Engineer: The target is the iron-sulfur cluster assembly protein CyaY from Rhodospirillales: MSLDESEFIKLAAQTLEKYLTAIEAVEPDDADADLQDGVLTIEFDDGRIFIVNRHVPLRQIWLSSPVSGAGHFDYQAGKWIAARDGRDLAVTLSAELSDLLNADVRLG

The starting nanobody is: QVQLQESGGGLVQPGGSLRLSCAASGTNVRLKNLGWYRQAPGKERELVASILVSDMTYYAESVEGRFTISRDNVKNTLYLQMNSLKPEDTAMYYCRDEFSGSWGQGTQVTVSS

Co-folded model of the target and the binder:
């Protein structure tokens, strides 16, 4: 049985708010993060954009990454895991953002 | 107030095509996750297609390859292009703003020989 809609929305919101807080704590000079209406965007000065977005009908978080492309993540045992390849969303974003920001970004 | 108004439904023979439109006001379709849903008589409303702010899309298995969701940010309108229509596609079609939960009033699509 999948999460009901309101439970999913709450979990997704908590996840995206946690990510925003962690990214802002890095105080990045070359990127801005914003969370609005369930959509987390991280825009770099060179125009590259990460988008982390909730997909309510499927109970998933969807990633559009300029590094790794598209990802669709299900909630499993406290983590967001990609159905296609088993990637952990927090680990993936942490690695990609740490590389691009040349800083230690830990989202998970 | 988010208001959504569907149009473009009608009666069509199997194998035919229709394009549904969902005109939006009180919201900006570029900035929203949007979906098309349908409801056949006696059935629950089901997701047909979604388009997210990132332009990533989802299609239900029953329509993949036949339907295309898109949006026109200038006209502030969401579209569903429906090709190769089948009798089982007969339903009332609705658009939805996934953040506000707002629905349109629906447009009827009837596919019969």
């Amino acid at each position: 049985m999948s999460l009901d809609e309101s439970e999913f929305i709450k979990l997704a919101a908590q996840t995206l708010e946690k990510y925003l807080t962690a990214i802002e704590a890095v105080e990045p000079d070359d990127a801005d993060a914003d969370l609005q209406d369930g959509v987390l965007t991280i825009e770099f000065d060179d125009g590259r954009i990460f988008i982390v977005n909730r997909h309510v009908p499927l109970r998933q978080i969807w990633l559009s990454s300029p590094v790794s492309g598209a990802g669709h993540f299900d909630y499993q045992a406290g983590k967001w895991i990609a159905a296609r390849d088993g990637r952990d969303l927090a680990v993936t974003l942490s690695a990609e953002l740490s590389d691009l920001l040349n800083a230690d970004v830990r989202l998970g | 107030q988010v208001q959504l108004q569907e149009s473009g439904g009608g009666l069509v023979q199997p194998g035919g095509s229709l394009r549904l439109s969902c005109a939006a006001s009180g919201t900006n379709v570029r900035l929203k996750n949007l979906g098309w849903y349908r409801q056949a008589p006696g059935k629950e409303r089901e997701l047909v297609a979604s388009i997210l702010v990132s332009d990533m899309t989802y299609y239900a298995e029953s329509v993949e390859g036949r339907f295309t969701i898109s949006r026109d940010n200038v006209k502030n309108t969401l579209y569903l292009q429906m090709n190769s229509l089948k009798p089982e596609d007969t339903a009332m079609y609705y658009c939805r703003d996934e953040f506000s939960g707002s629905w349109g009033q629906g447009t009827q699509v009837t596919v019969s020989s």

Which part of the target are we looking at?

Analyst: The site includes strand residues V39, I51, N53, R54, H55, W62, L63 and S64, helix residues E5, I9, V56, P57 and L58, and loop residue D37. Numbering runs sequentially along each chain, without an antibody scheme. All structures and effects here are computed, and none is measured by experiment.

Engineer: The first round makes L52H and Y58W in the nanobody's CDR2. What happens?

Analyst: The pair ranks lower than the start. It puts a polar ring in place of leucine and enlarges an aromatic side chain. Neither the start nor the variant docks convincingly, so contacts can't explain the drop.

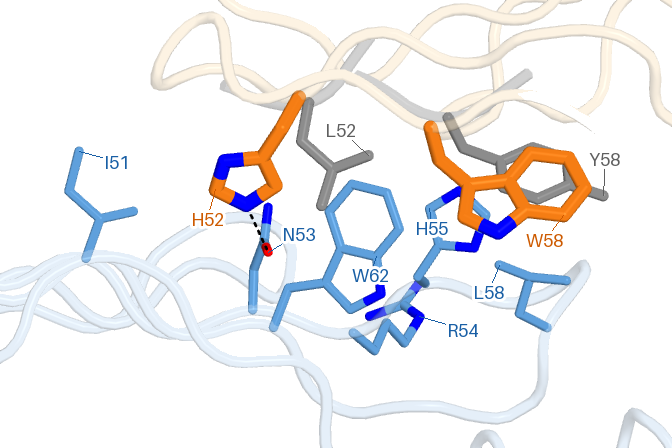
L52H and Y58W near target H55, L58 and W62, with old side chains gray, new ones orange and target residues blue. Each close-up shows one of several predicted models, with close polar atoms joined by dashes; the text follows the consensus of the predictions, so the two can differ.

Engineer: What about M56V with Y58E, also in CDR2?

Analyst: That is predicted to be harmful. Valine shortens a flexible hydrophobic side chain and glutamate replaces a ring with a charge, but there is still no reliable complex to interpret.

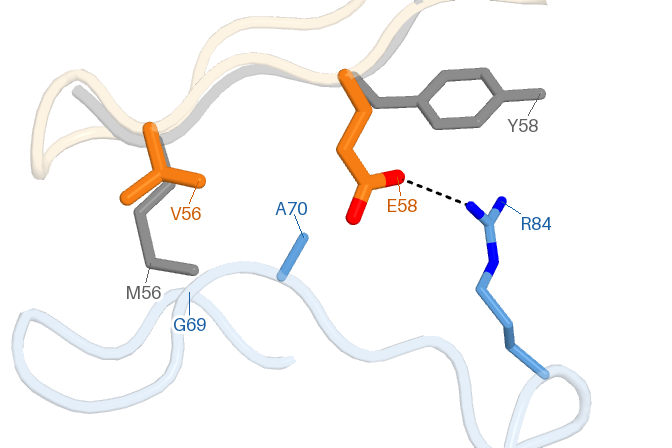
M56V and Y58E near target G69, A70 and R84, with the old binder laid onto the new pose.

Engineer: And S50E in CDR2 with F99D in CDR3?

Analyst: This variant also ranks below the start. It gains two acidic side chains and gives up an aromatic one, and its position on the target remains uncertain.

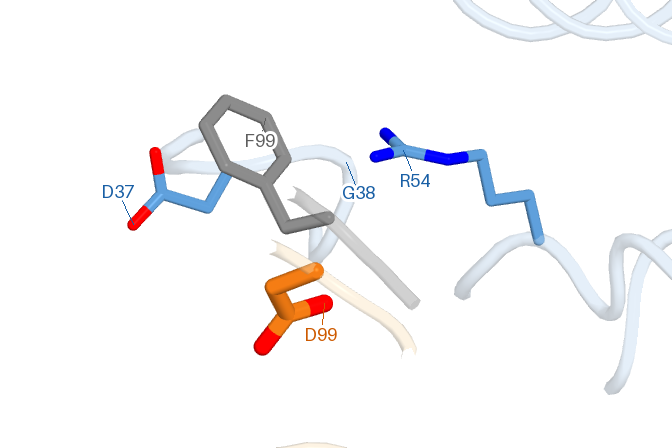
F99D near target D37, G38 and R54.

Engineer: How do S50V and Y58T fare?

Analyst: They are predicted to be damaging. Both introduce short, branched side chains, and again no dependable binding mode emerges to show why.

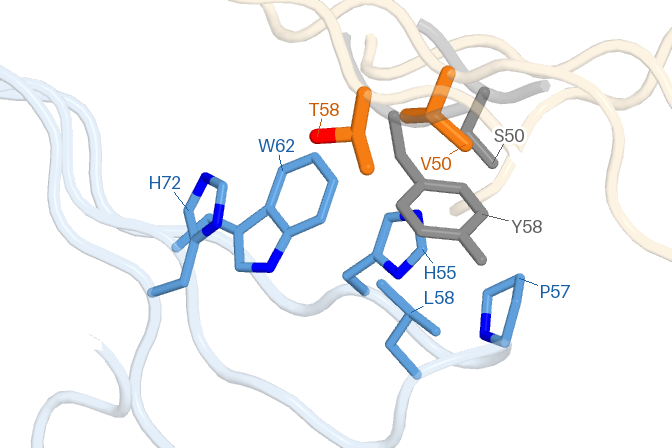
S50V and Y58T near target H55, P57, L58 and W62.

Engineer: Next is S50R with L52I.

Analyst: It ranks lower, so the start remains the working design. Arginine brings a long positive side chain and isoleucine reshapes a hydrophobic one, without giving a trustworthy placement.

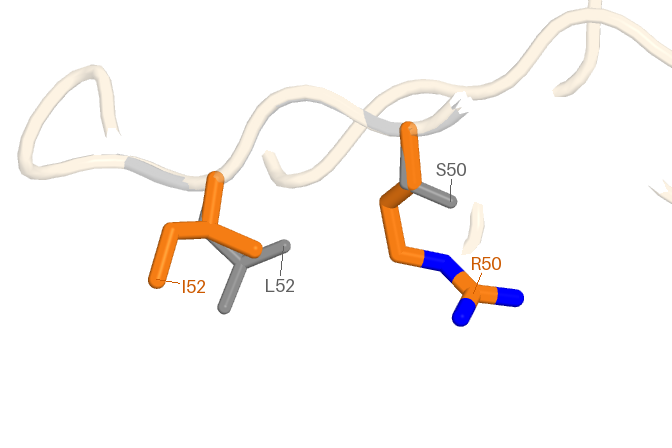
S50R and L52I, with the old binder laid onto the new pose and no target residue close enough to draw.

Engineer: What does L31K in CDR1 do together with S50D?

Analyst: The pair ranks far higher and becomes the working design. The nanobody now has a well-defined position, with its D50 lying against target H55 and hydrogen bonding to it. A carboxylate is a natural acceptor for a histidine NH. The nanobody's K31 makes no consistent contact, so I suspect D50 matters more, although the swaps aren't tested separately.

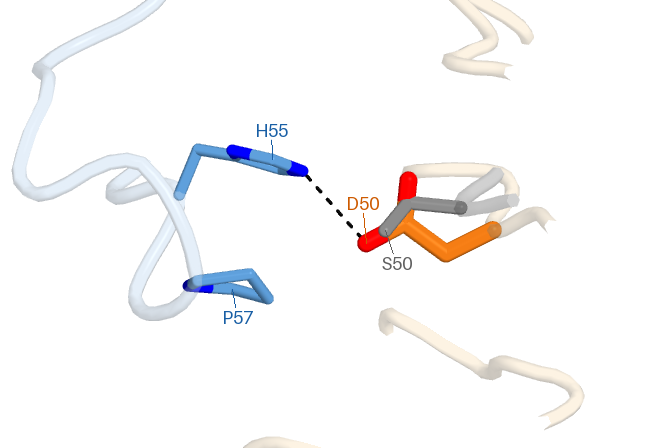
S50D near target H55 and P57.

Engineer: From that design, what follows from S54L in CDR2 and R96Y in CDR3?

Analyst: They are predicted to be very harmful, and the defined complex is lost. Before the swaps, the nanobody's S54 rests against target I51, while its R96 has no regular partner. Leucine may be too bulky for the serine's space, or losing arginine's charge may matter indirectly.

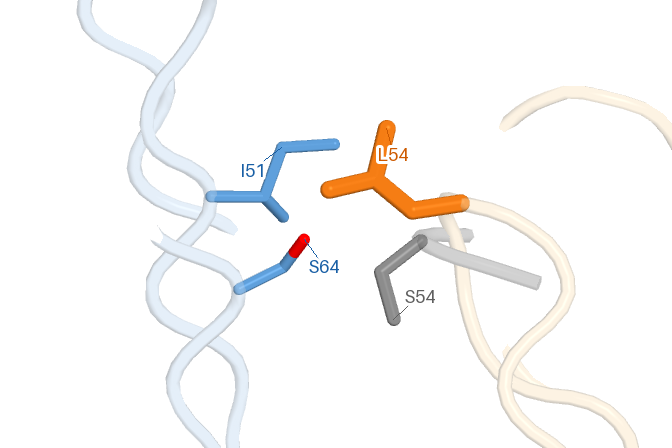
S54L near target I51 and S64, with the variant laid onto the earlier design's pose.

Engineer: And D50E with F99W?

Analyst: That ranks far lower, with no reliable docking left. In the working design, D50 bonds to target H55 and F99 lies against target D37 and R54. Both swaps keep the chemical class but add size, so the extra reach or bulk may spoil the fit.

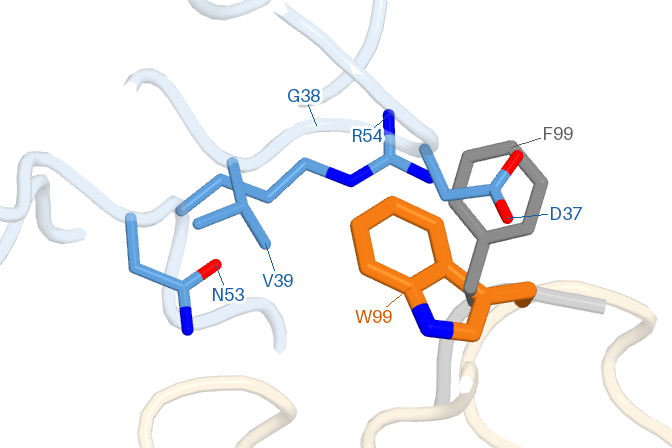
F99W near target D37, V39, N53 and R54.

Engineer: What about M56N and F99H?

Analyst: The variant is predicted to bind much more weakly. The nanobody's M56 spreads across target W62, L63, S64, A70 and H72, whereas the shorter, polar asparagine keeps only W62. Its H99 hydrogen bonds to the side chain and backbone of target D37, but lacks phenylalanine's contact with R54. The new bonds apparently don't make up for the lost packing.

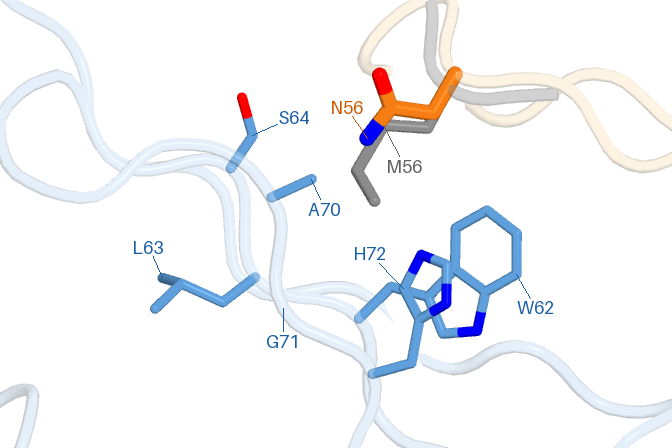
M56N near target W62, L63, S64, A70 and H72.

Engineer: How does CDR3 take R96K with F99L?

Analyst: Those swaps are predicted to be highly damaging, though both look conservative. Neither arginine nor lysine at 96 holds a target contact. Leucine at 99 still meets target D37 but no longer R54. That loss may contribute, but it hardly explains so large a drop.

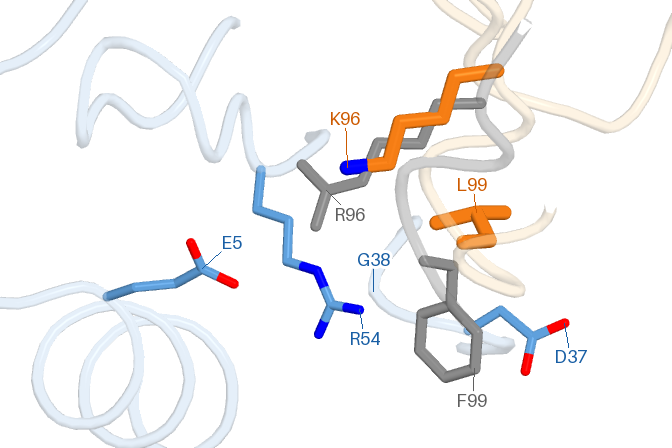
R96K and F99L near target E5, D37 and R54.

Engineer: Now N33D in CDR1 with F99I.

Analyst: This is predicted to be helpful, and both swaps enter the working design. The nanobody's N33 hydrogen bonds to target N53 and the backbone of R54, while D33 instead forms a salt bridge with R54. Its I99 keeps the R54 contact and trades target D37 for I9, a more suitable hydrophobic neighbor.

Other contacts shift too. The nanobody's R96 gains a salt bridge with target E5, its S54 hydrogen bonds to target N53, and its M56 takes over target I51 from S54. Its K32 loses a salt bridge with target D37, and its L52 leaves target N53. The gain plausibly comes from this whole rearrangement.

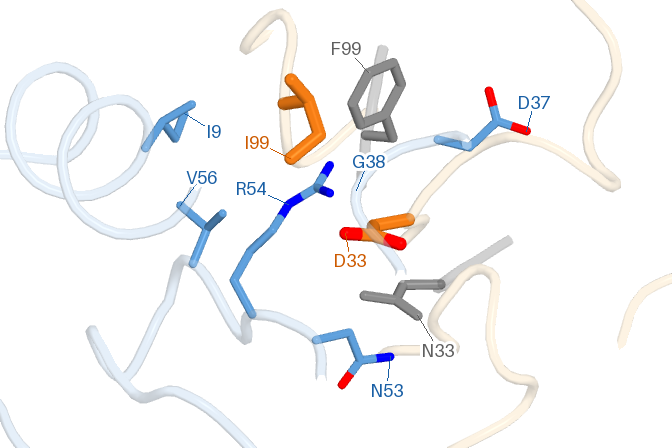
N33D and F99I near target I9, D37, N53 and R54.

Engineer: What do L52Y and I99K do to that?

Analyst: They rank far lower, and the placement becomes uncertain. The nanobody's L52 sits against target H55 and W62, where tyrosine may not fit. Lysine at 99 would put a positive charge beside target R54, where isoleucine offers nonpolar packing. Either could be responsible.

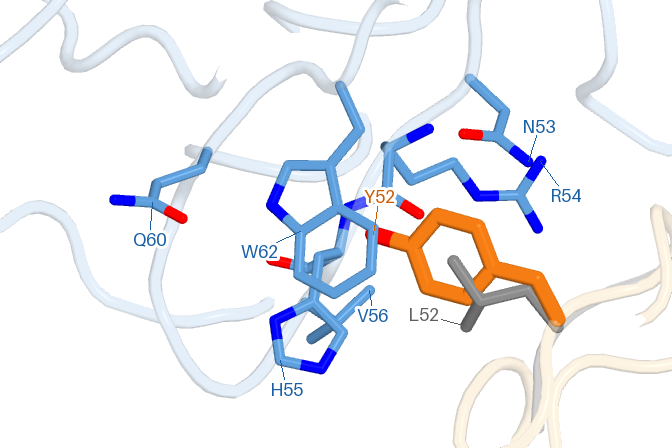
L52Y near target H55 and W62, with the variant laid onto the earlier design's pose.

Engineer: And K32S in CDR1 with Y58L?

Analyst: The pair is predicted to be advantageous and is carried forward. Neither lysine nor serine at 32 has a lasting target contact here. The nanobody's Y58 touches target H55, L58 and W62, and its new leucine keeps the latter two. A compact hydrophobic side chain may suit that leucine and tryptophan patch, but the contacts don't clearly account for the gain.

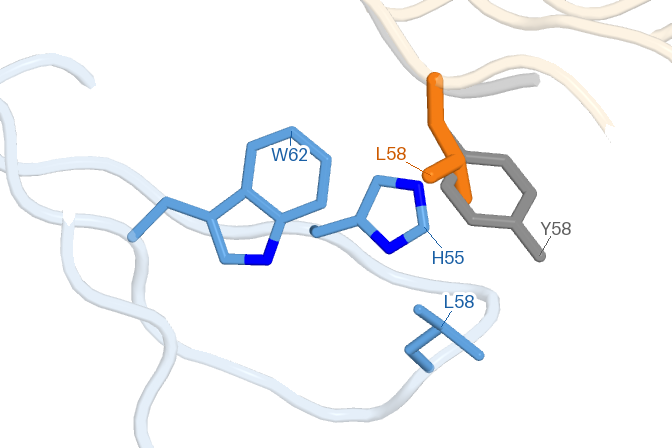
Y58L near target H55, L58 and W62.

Engineer: What happens with L58Y and I99F in the nanobody?

Analyst: Together they rank far below the working design, and no credible complex remains. They replace the leucine against target L58 and W62 and the isoleucine against target R54. Both rings are present in an earlier design that docks well, so their effect seems to depend on context, perhaps on the changes at nanobody positions 32 and 33.

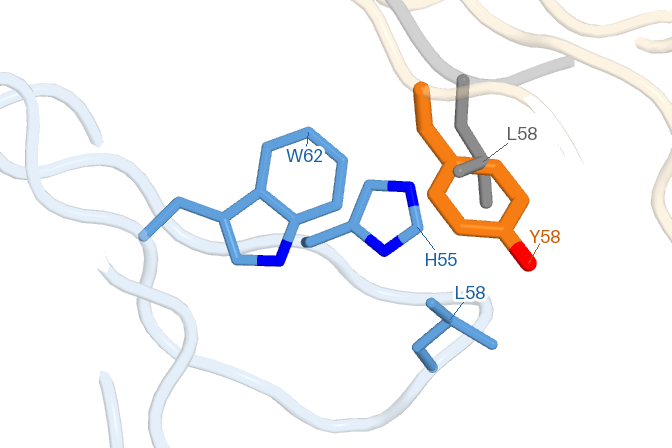
The nanobody's L58Y near target H55, L58 and W62.

Engineer: How about E98I with I99Y?

Analyst: The prediction is that they are very harmful. The nanobody's E98 rests on target P57 and its I99 on target R54, but the variant can't be placed with any certainty. Isoleucine might seem a good partner for proline, yet any benefit could be masked by the larger ring next door.

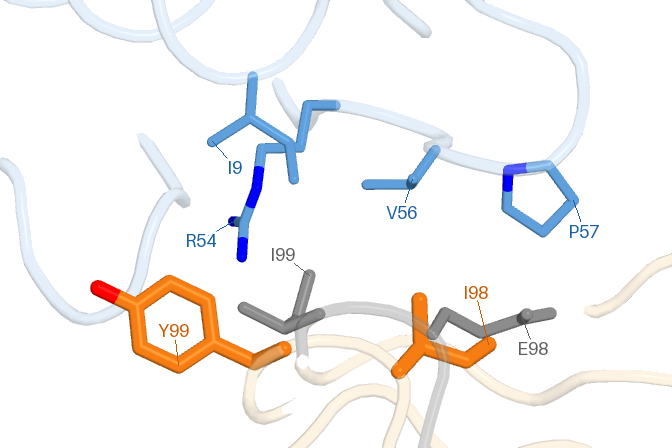
E98I and I99Y near target I9, R54, V56 and P57.

Engineer: And D50N with S54G?

Analyst: This round ranks far lower, again without a settled binding mode. The nanobody's D50 hydrogen bonds to target H55, while its S54 touches target V39 and bonds to N53. Asparagine keeps aspartate's size but drops the charge, and glycine removes serine's hydroxyl, so both polar anchors may suffer.

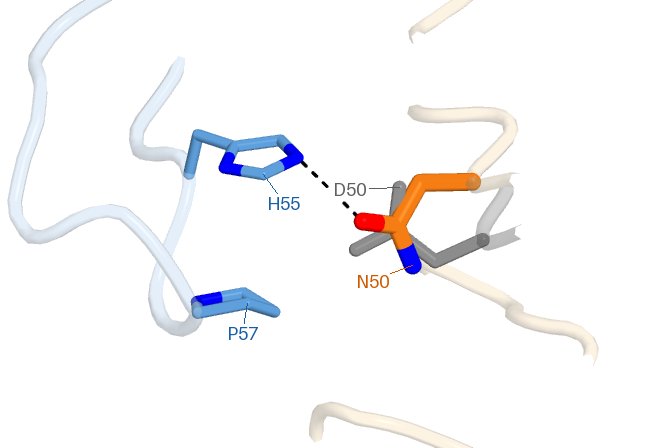
D50N near target H55 and P57.

Engineer: What comes of D33E with V53N in CDR2?

Analyst: That design is predicted to bind much more weakly. The nanobody's E33 lacks aspartate's salt bridge to target R54, instead touching target H55 and V56 and bonding to the V56 backbone. At 53, valine's packing on target D37 and V39 gives way to asparagine's hydrogen bonds with the D37 backbone and target N53. The nanobody's L52 and S54 gain packing on target N53, but its M56 loses target I51 and S64. I infer that the new contacts don't repay the lost charge pairing and packing.

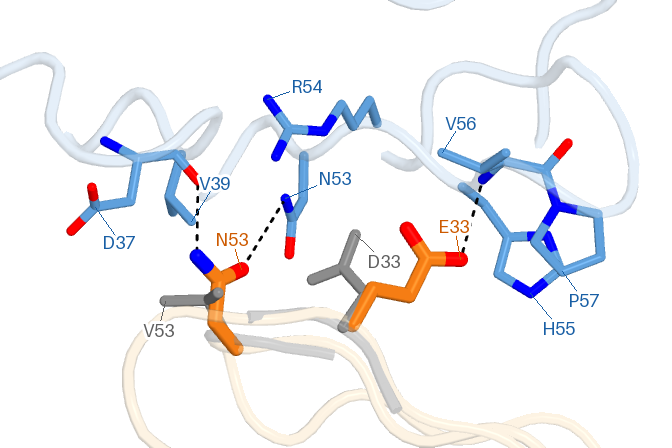
D33E and V53N near target D37, V39, N53, R54 and V56.

Engineer: Which design is best overall?

Analyst: The one carrying L31K, K32S, N33D, S50D, Y58L and F99I. It ranks far above the start, and its interface is predicted with confidence: QVQLQESGGGLVQPGGSLRLSCAASGTNVRKSDLGWYRQAPGKERELVADILVSDMTLYAESVEGRFTISRDNVKNTLYLQMNSLKPEDTAMYYCRDEISGSWGQGTQVTVSS

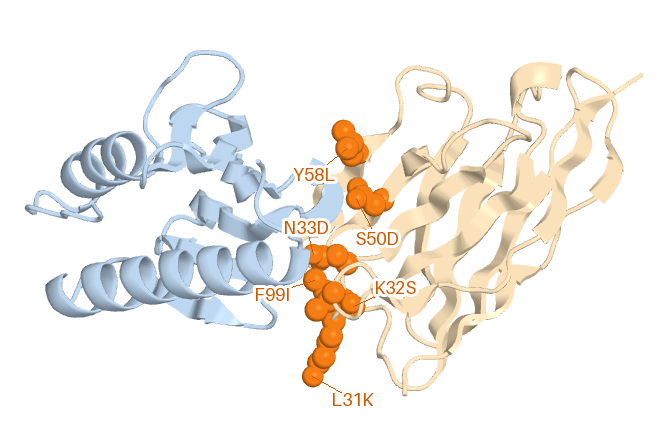
The whole final complex, with the target pale blue, the binder pale orange and side chains that differ from the start as orange spheres.

Engineer: So what does this target want from a binder?

Analyst: The predictions favor short acidic side chains at nanobody positions 33 and 50, facing target R54 and H55. The nanobody's R96 pairs with target E5, and its small S54 hydrogen bonds to target N53.

Around those, they favor nonaromatic hydrophobic side chains: the nanobody's L52, M56 and L58 around target W62, its V53 against target D37 and V39, and its I99 against target R54. At the edges, its framework L47 and its E98 meet target P57, and its K31 now touches target D37.

They disfavor lengthening either aspartate, neutralizing D50, adding bulk at 52 or 54, and trading packing at 53 or 56 for polar groups. In the final setting, they also argue against rings at 58 and 99 or lysine at 99. Since every swap comes paired with another, these preferences are inferences about combinations.